User: The target is a DUF4402 domain-containing protein from Candidatus Omnitrophica bacterium CG1_02_40_15. How does this 86-residue minibinder sit on it?

Target: MKRILTYLTVVLMTLMPIYAYALSDTKTAAVSATVTPLFSVSVSLNTIDFGSVQAGSWAELKTAGGSYHNEVVCKSNNGQTWYIKIKVDHALTSGSNTIPLANFKWMCAYVGSKNPPYAAGTGTLANAIAYISFITTDALVYTCGADEKSNLPNGIGAQFNYGLSVPDTQPAGSYTATVTYTMTETL

Starting design: VDDDDSSLDDAEYEKLLQIMLEQALKAMARNGRLPLGPDGRMDREVFAFFMYYIAGKNGMPKPTPEQRKKLYEEFQRRFQERLRRQ

Predicted starting complex, target first:
Amino acid sequence: MKRILTYLTVVLMTLMPIYAYALSDTKTAAVSATVTPLFSVSVSLNTIDFGSVQAGSWAELKTAGGSYHNEVVCKSNNGQTWYIKIKVDHALTSGSNTIPLANFKWMCAYVGSKNPPYAAGTGTLANAIAYISFITTDALVYTCGADEKSNLPNGIGAQFNYGLSVPDTQPAGSYTATVTYTMTETL
Amino acid sequence: VDDDDSSLDDAEYEKLLQIMLEQALKAMARNGRLPLGPDGRMDREVFAFFMYYIAGKNGMPKPTPEQRKKLYEEFQRRFQERLRRQ
Repeated sequence: MKRILTYLTVVLMTLMPIYAYALSDTKTAAVSATVTPLFSVSVSLNTIDFGSVQAGSWAELKTAGGSYHNEVVCKSNNGQTWYIKIKVDHALTSGSNTIPLANFKWMCAYVGSKNPPYAAGTGTLANAIAYISFITTDALVYTCGADEKSNLPNGIGAQFNYGLSVPDTQPAGSYTATVTYTMTETL
Repeated sequence: VDDDDSSLDDAEYEKLLQIMLEQALKAMARNGRLPLGPDGRMDREVFAFFMYYIAGKNGMPKPTPEQRKKLYEEFQRRFQERLRRQ
């Protein structure tokens, strides 16, 4: 009787069903984050230096490969159409002498993503494939494409060359001016 | 003829060429100065960057190096012809 009861107790303990009964309680915590806007323009070179130029010449600034001189990189995560504009503050000046404003020119013939796979830009160049005279008010360079409104991390690069026609009567001197590049959401 | 070696088909090739010609002629009409190389023809590297931009903007495949050379010569020929008519 004792041995039979012991075996029956062990067998009953090994045959007991596993009861899965679960109580559950749930609490929530609200999560929030604010991503700050990024809207920036940068240039690869802070100077446009034609160096020594001769009267009566056409001088160009382009890269060592002959394609562009300066790259302007535009970054935004603001999801809005943005534009690149360019201007110069005044005609190239040395004392009382100037090189005519129309003789100083810019070109932007390529825009592309700085993010892999580095695709060509889908926006619109206002004046492709030609040197355009600088003016002293903002001139449109590029209107971003819909897929370029947000372009992080590396942005969109616009590639610039510059040209200068020096009159054959131009007085000797050091001629200077300041070019401004503007990235804006305002046409 | 050799479609396996070309990224652009004939219709894409012609469309690319026409868009490039129209934009170059528009720039000339606005008193723009064209980027010329030492031979007095369009600067080849500027042409190549512009060609890749127009192709990419229009959803075309990237032209091969051989197509780029052919496009350049045809662009030069047609551009000079269009200037003579004006």

Advisor: The structures and binding effects described here are all predicted, not measured. The binder's second helix lays V46, F49, F50 and Y53 across a largely nonpolar target patch that includes M107, Y110, L125 and I129. Binder E45 and K57 form hydrogen bonds on either side, while R30 reaches target A126 and N127 from the first helix. In the connecting loop, R33, P35 and M42 add packing, and D43 pairs with target K62.

Each mutant is compared with the reference, the best design so far.

User: What does G to V at position 56 do?

Advisor: Binder G56, in the second helix, only grazes target A120. The mutant is strongly disfavored by the calculation, and no reliable complex emerges. There may be little room for a side chain here.

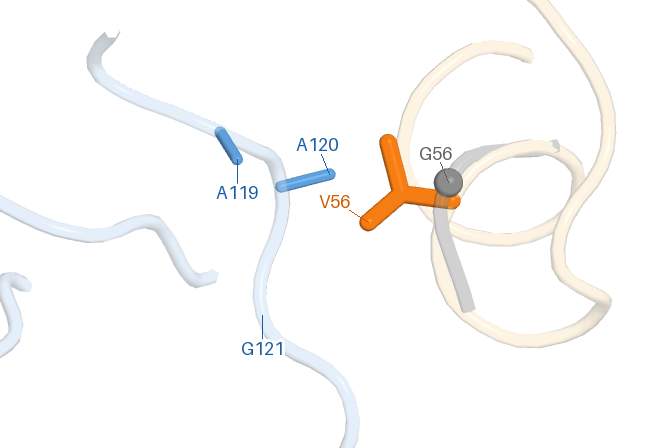
G to V at position 56, overlaid on the reference pose near target A119, A120 and G121, with the old residue gray, the new orange and the target blue. Each close-up shows one of several predicted models, with close polar atoms joined by dashes; the description keeps to bonds found in a majority of the models.

User: And K to Y at position 57?

Advisor: Binder K57 lies against target T122 and G123, hydrogen bonding to T124 and the G123 backbone. The calculation heavily disfavors tyrosine and cannot place the binder with confidence. A rigid ring probably cannot reach into this target loop as flexible lysine does.

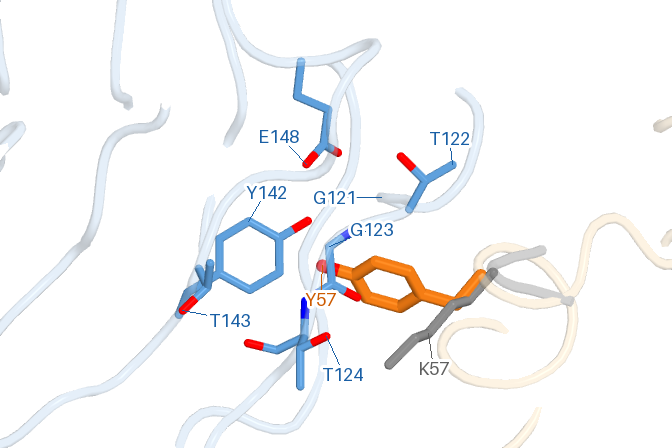
K to Y at position 57, overlaid on the reference pose beside target T122, G123 and T124.

User: What about G to E at position 56?

Advisor: This replaces the glycine that skims target A120, and it is sharply disfavored, leaving the pose uncertain. Since both charged and nonpolar replacements fare badly, added bulk is a plausible cause.

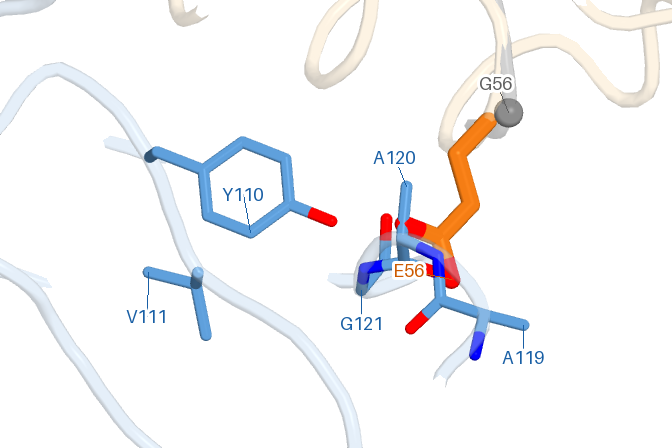
G to E at position 56, overlaid on the reference pose near target Y110, V111 and A120.

User: How does V to I at position 46 fare?

Advisor: Binder V46 rests on M107, in a target strand. Isoleucine is favored by the calculation, so this mutant becomes the reference. I46 meets the same methionine, and its extra carbon may fill the nonpolar space better while preserving valine's branched shape.

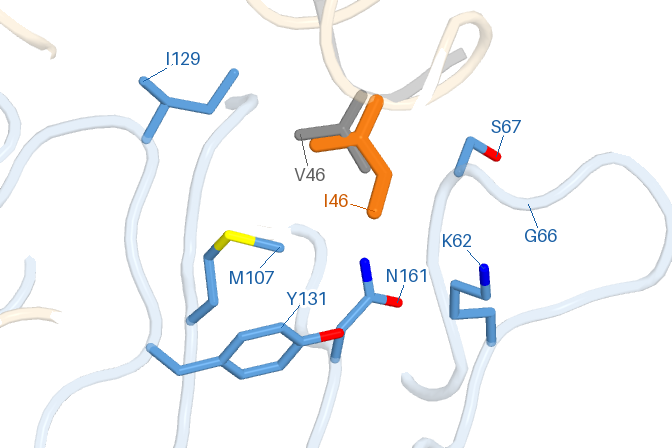
V to I at position 46, with target S67, M107 and I129.

User: What happens with R to E at position 33?

Advisor: In the binder's loop, R33 leans on target W58 and K105 and shares a backbone hydrogen bond with Y131. The substitution is disfavored. E33 keeps that bond and gains a salt bridge to K105, but loses W58. The new charge pair apparently does not repay the loss of arginine's packing against tryptophan.

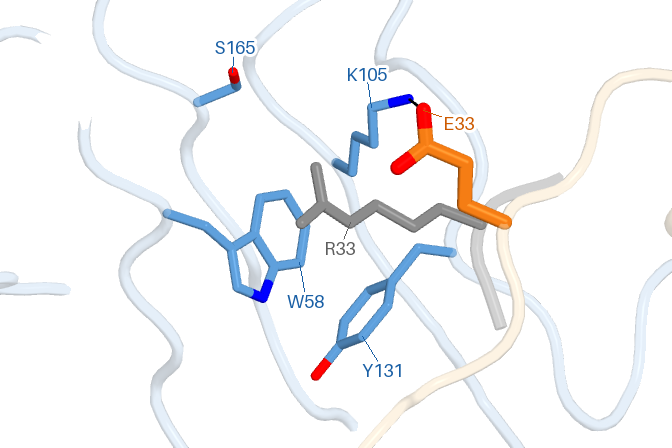
R to E at position 33, with target W58, K105 and Y131.

User: And F to E at position 47?

Advisor: Binder F47, in the second helix, has only marginal contact with target I129. The calculation strongly disfavors glutamate and yields no dependable pose. That light contact does not explain the result, though the ring might support the binder's own fold.

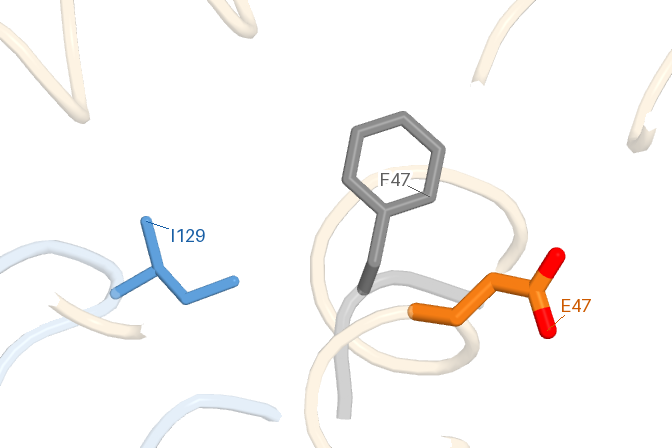
F to E at position 47, overlaid on the reference pose near target I129.

User: What of E to L at position 45?

Advisor: In the current reference, binder E45 sits against target G65. Leucine is heavily disfavored, with no clear binding arrangement. A nonpolar side chain may be a poor partner for the backbone groups of this glycine-rich target loop.

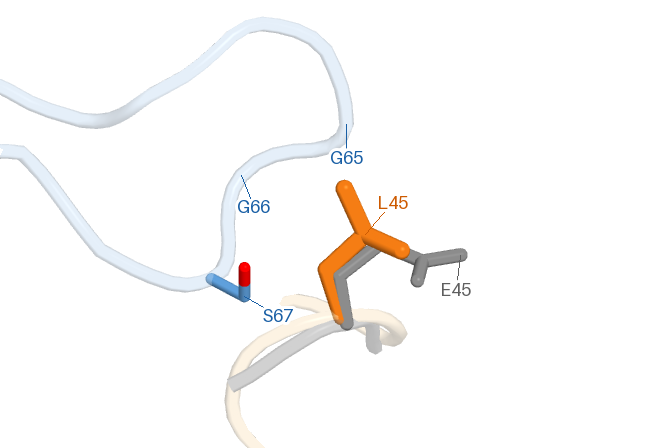
E to L at position 45, overlaid on the reference pose beside target G65, G66 and S67.

User: How about Q to L at position 23?

Advisor: Binder Q23 brushes target A128 from the first helix. This mutant is disfavored by a wide margin, and its placement is unresolved. The contacts offer no clear reason.

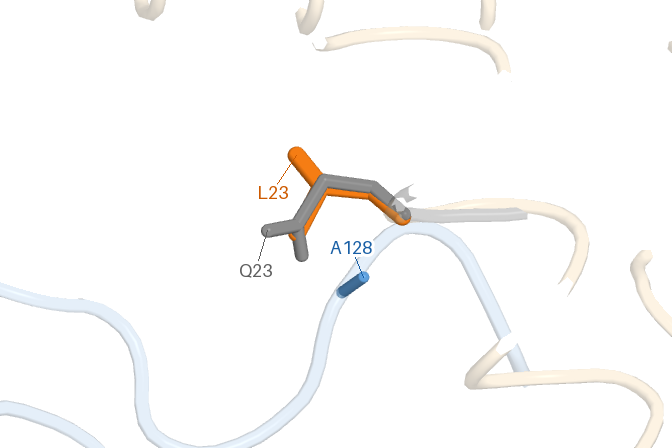
Q to L at position 23, overlaid on the reference pose near target A128.

User: What does F to D at position 50 do?

Advisor: Binder F50 covers target A109, A128 and I129. The calculation strongly disfavors aspartate and finds no convincing complex. The likely cost is removing a large hydrophobic surface and putting a charge among nonpolar neighbors.

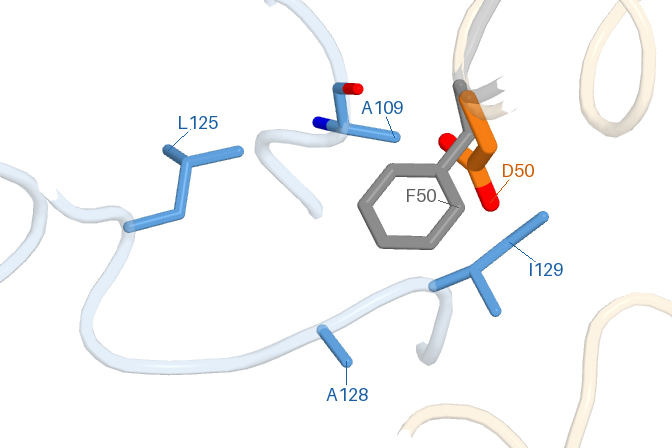
F to D at position 50, overlaid on the reference pose among target A109, L125, A128 and I129.

User: And K to H at position 57?

Advisor: Binder K57 touches target T122 and hydrogen bonds to G123 and T124. Histidine is sharply disfavored. It retains the bond to the G123 backbone but gives up T122 and T124. Elsewhere, binder E45 loses target G65, and binder Y53 loses target Y110, suggesting that the shorter side chain shifts how the helix sits.

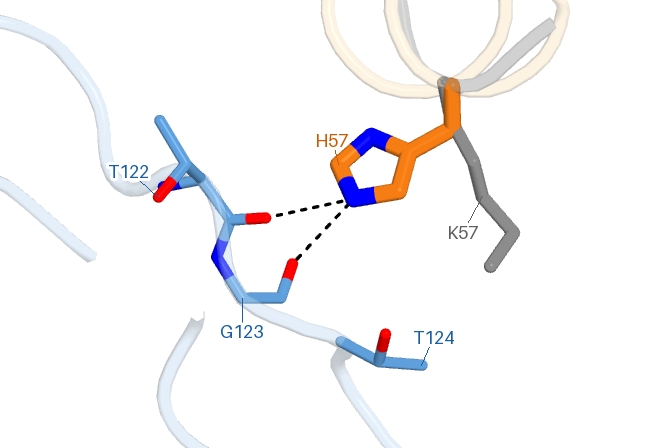
K to H at position 57, with the reference binder overlaid on the new pose beside target T122, G123 and T124.

User: What about L to Y at position 34?

Advisor: Binder L34, in the loop, lightly touches target I129 and A130. The calculation disfavors this mutant heavily, giving no trustworthy pose. Those contacts explain little, but the larger ring might disturb the loop that positions binder R33 and P35.

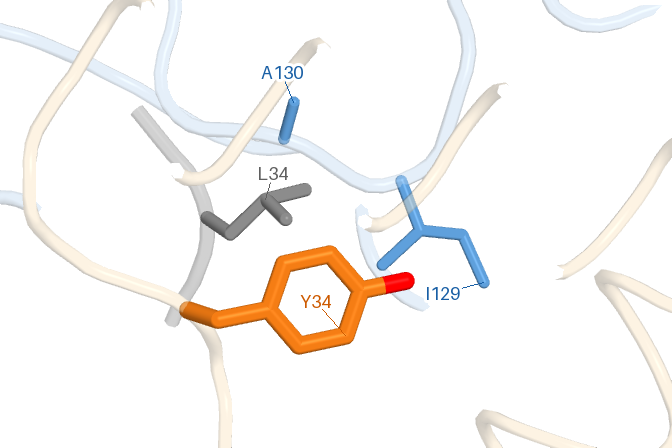
L to Y at position 34, with target I129 and A130.

User: How does A to V at position 24 fare?

Advisor: Binder A24, in the first helix, just reaches target I129. The calculation favors valine, which joins I46 in the new reference. V24 now packs against I129, while binder M42 loses its contact there. The two added methyl groups plausibly close a gap, outweighing that loss.

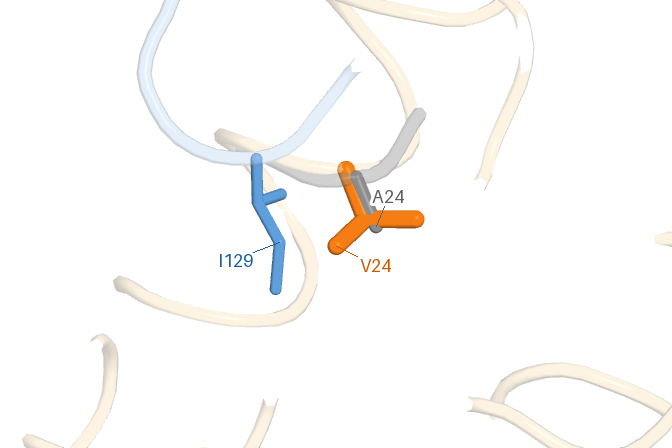
A to V at position 24, with target I129.

User: What happens with E to D at position 45?

Advisor: In this reference, binder E45 touches target G65 and hydrogen bonds to the G66 backbone. Aspartate is strongly disfavored, and the binder cannot be placed reliably. Taken with leucine, this suggests that the position needs both glutamate's reach and its polar tip.

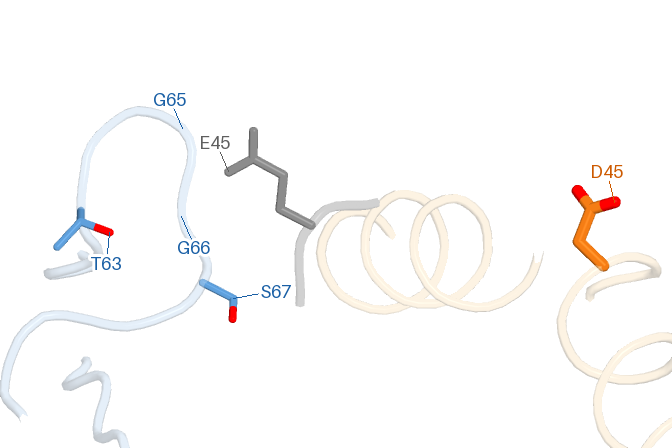
E to D at position 45, overlaid on the reference pose near target G65, G66 and S67.

User: And K to H at position 57, now with V24 present?

Advisor: Binder K57 still hydrogen bonds to target T124 and the G123 backbone. Histidine is again heavily disfavored, this time without a credible pose. As with tyrosine, a ring seems unable to replace lysine's long chain and terminal amine.

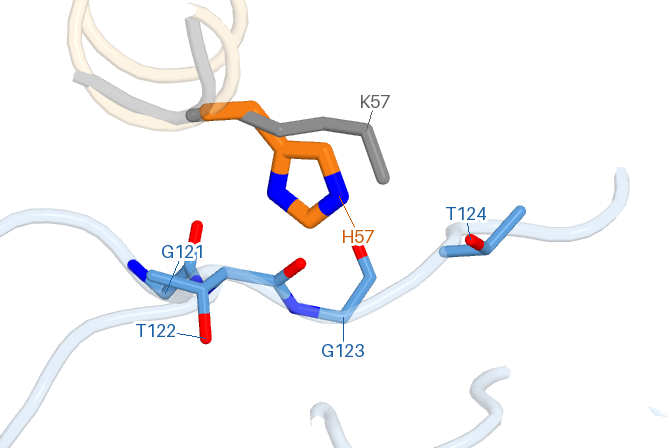
K to H at position 57, overlaid on the reference pose beside target G121, T122, G123 and T124.

User: What of G to H at position 56?

Advisor: Binder G56 remains in glancing contact with target A120. The calculation strongly disfavors histidine and leaves the complex undefined. Three chemically different replacements now point toward a lack of room, though the contacts alone do not establish it.

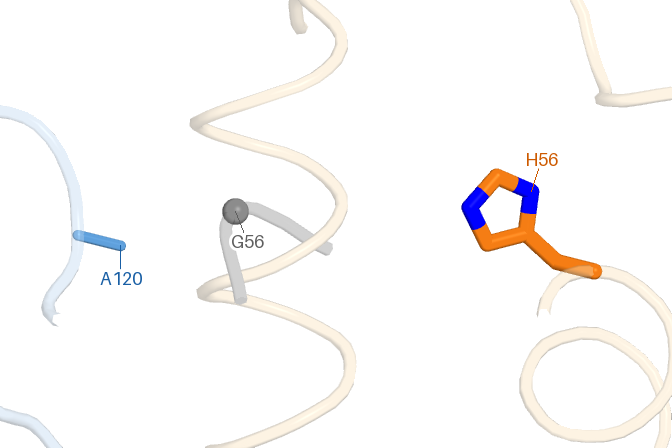
G to H at position 56, overlaid on the reference pose near target A120.

User: Which design comes out best, and what does this target want from a binder?

Advisor: The best carries V to I at position 46 and A to V at position 24. It is strongly favored over the start, and its interface is predicted with confidence.

Final design: VDDDDSSLDDAEYEKLLQIMLEQVLKAMARNGRLPLGPDGRMDREIFAFFMYYIAGKNGMPKPTPEQRKKLYEEFQRRFQERLRRQ

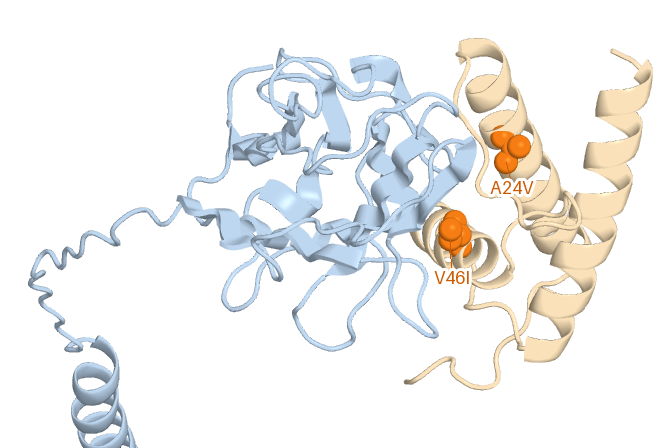
The whole final complex, with the target pale blue, the binder pale orange and the substituted side chains V24 and I46 as orange spheres.

The predictions favor a hydrophobic center with modest gains in bulk. In the final model, binder V24 meets target I129, and binder I46 meets S67, M107 and I129. Binder F50 supplies a large nonpolar ring over target A109, A128 and I129. Binder F49 and Y53 pack against target Y110, though neither is varied here.

Around that center, they favor long, charged binder side chains: E45 for the target's G66 backbone, K57 for G123 and T124, and R33 for W58 and K105. They also favor keeping binder Q23, L34, F47 and G56 despite their faint contacts. The changes to avoid, by these predictions, are acidic residues at 33, 47 or 50, a shorter or nonpolar residue at 45, rings at 57 and added bulk at 56.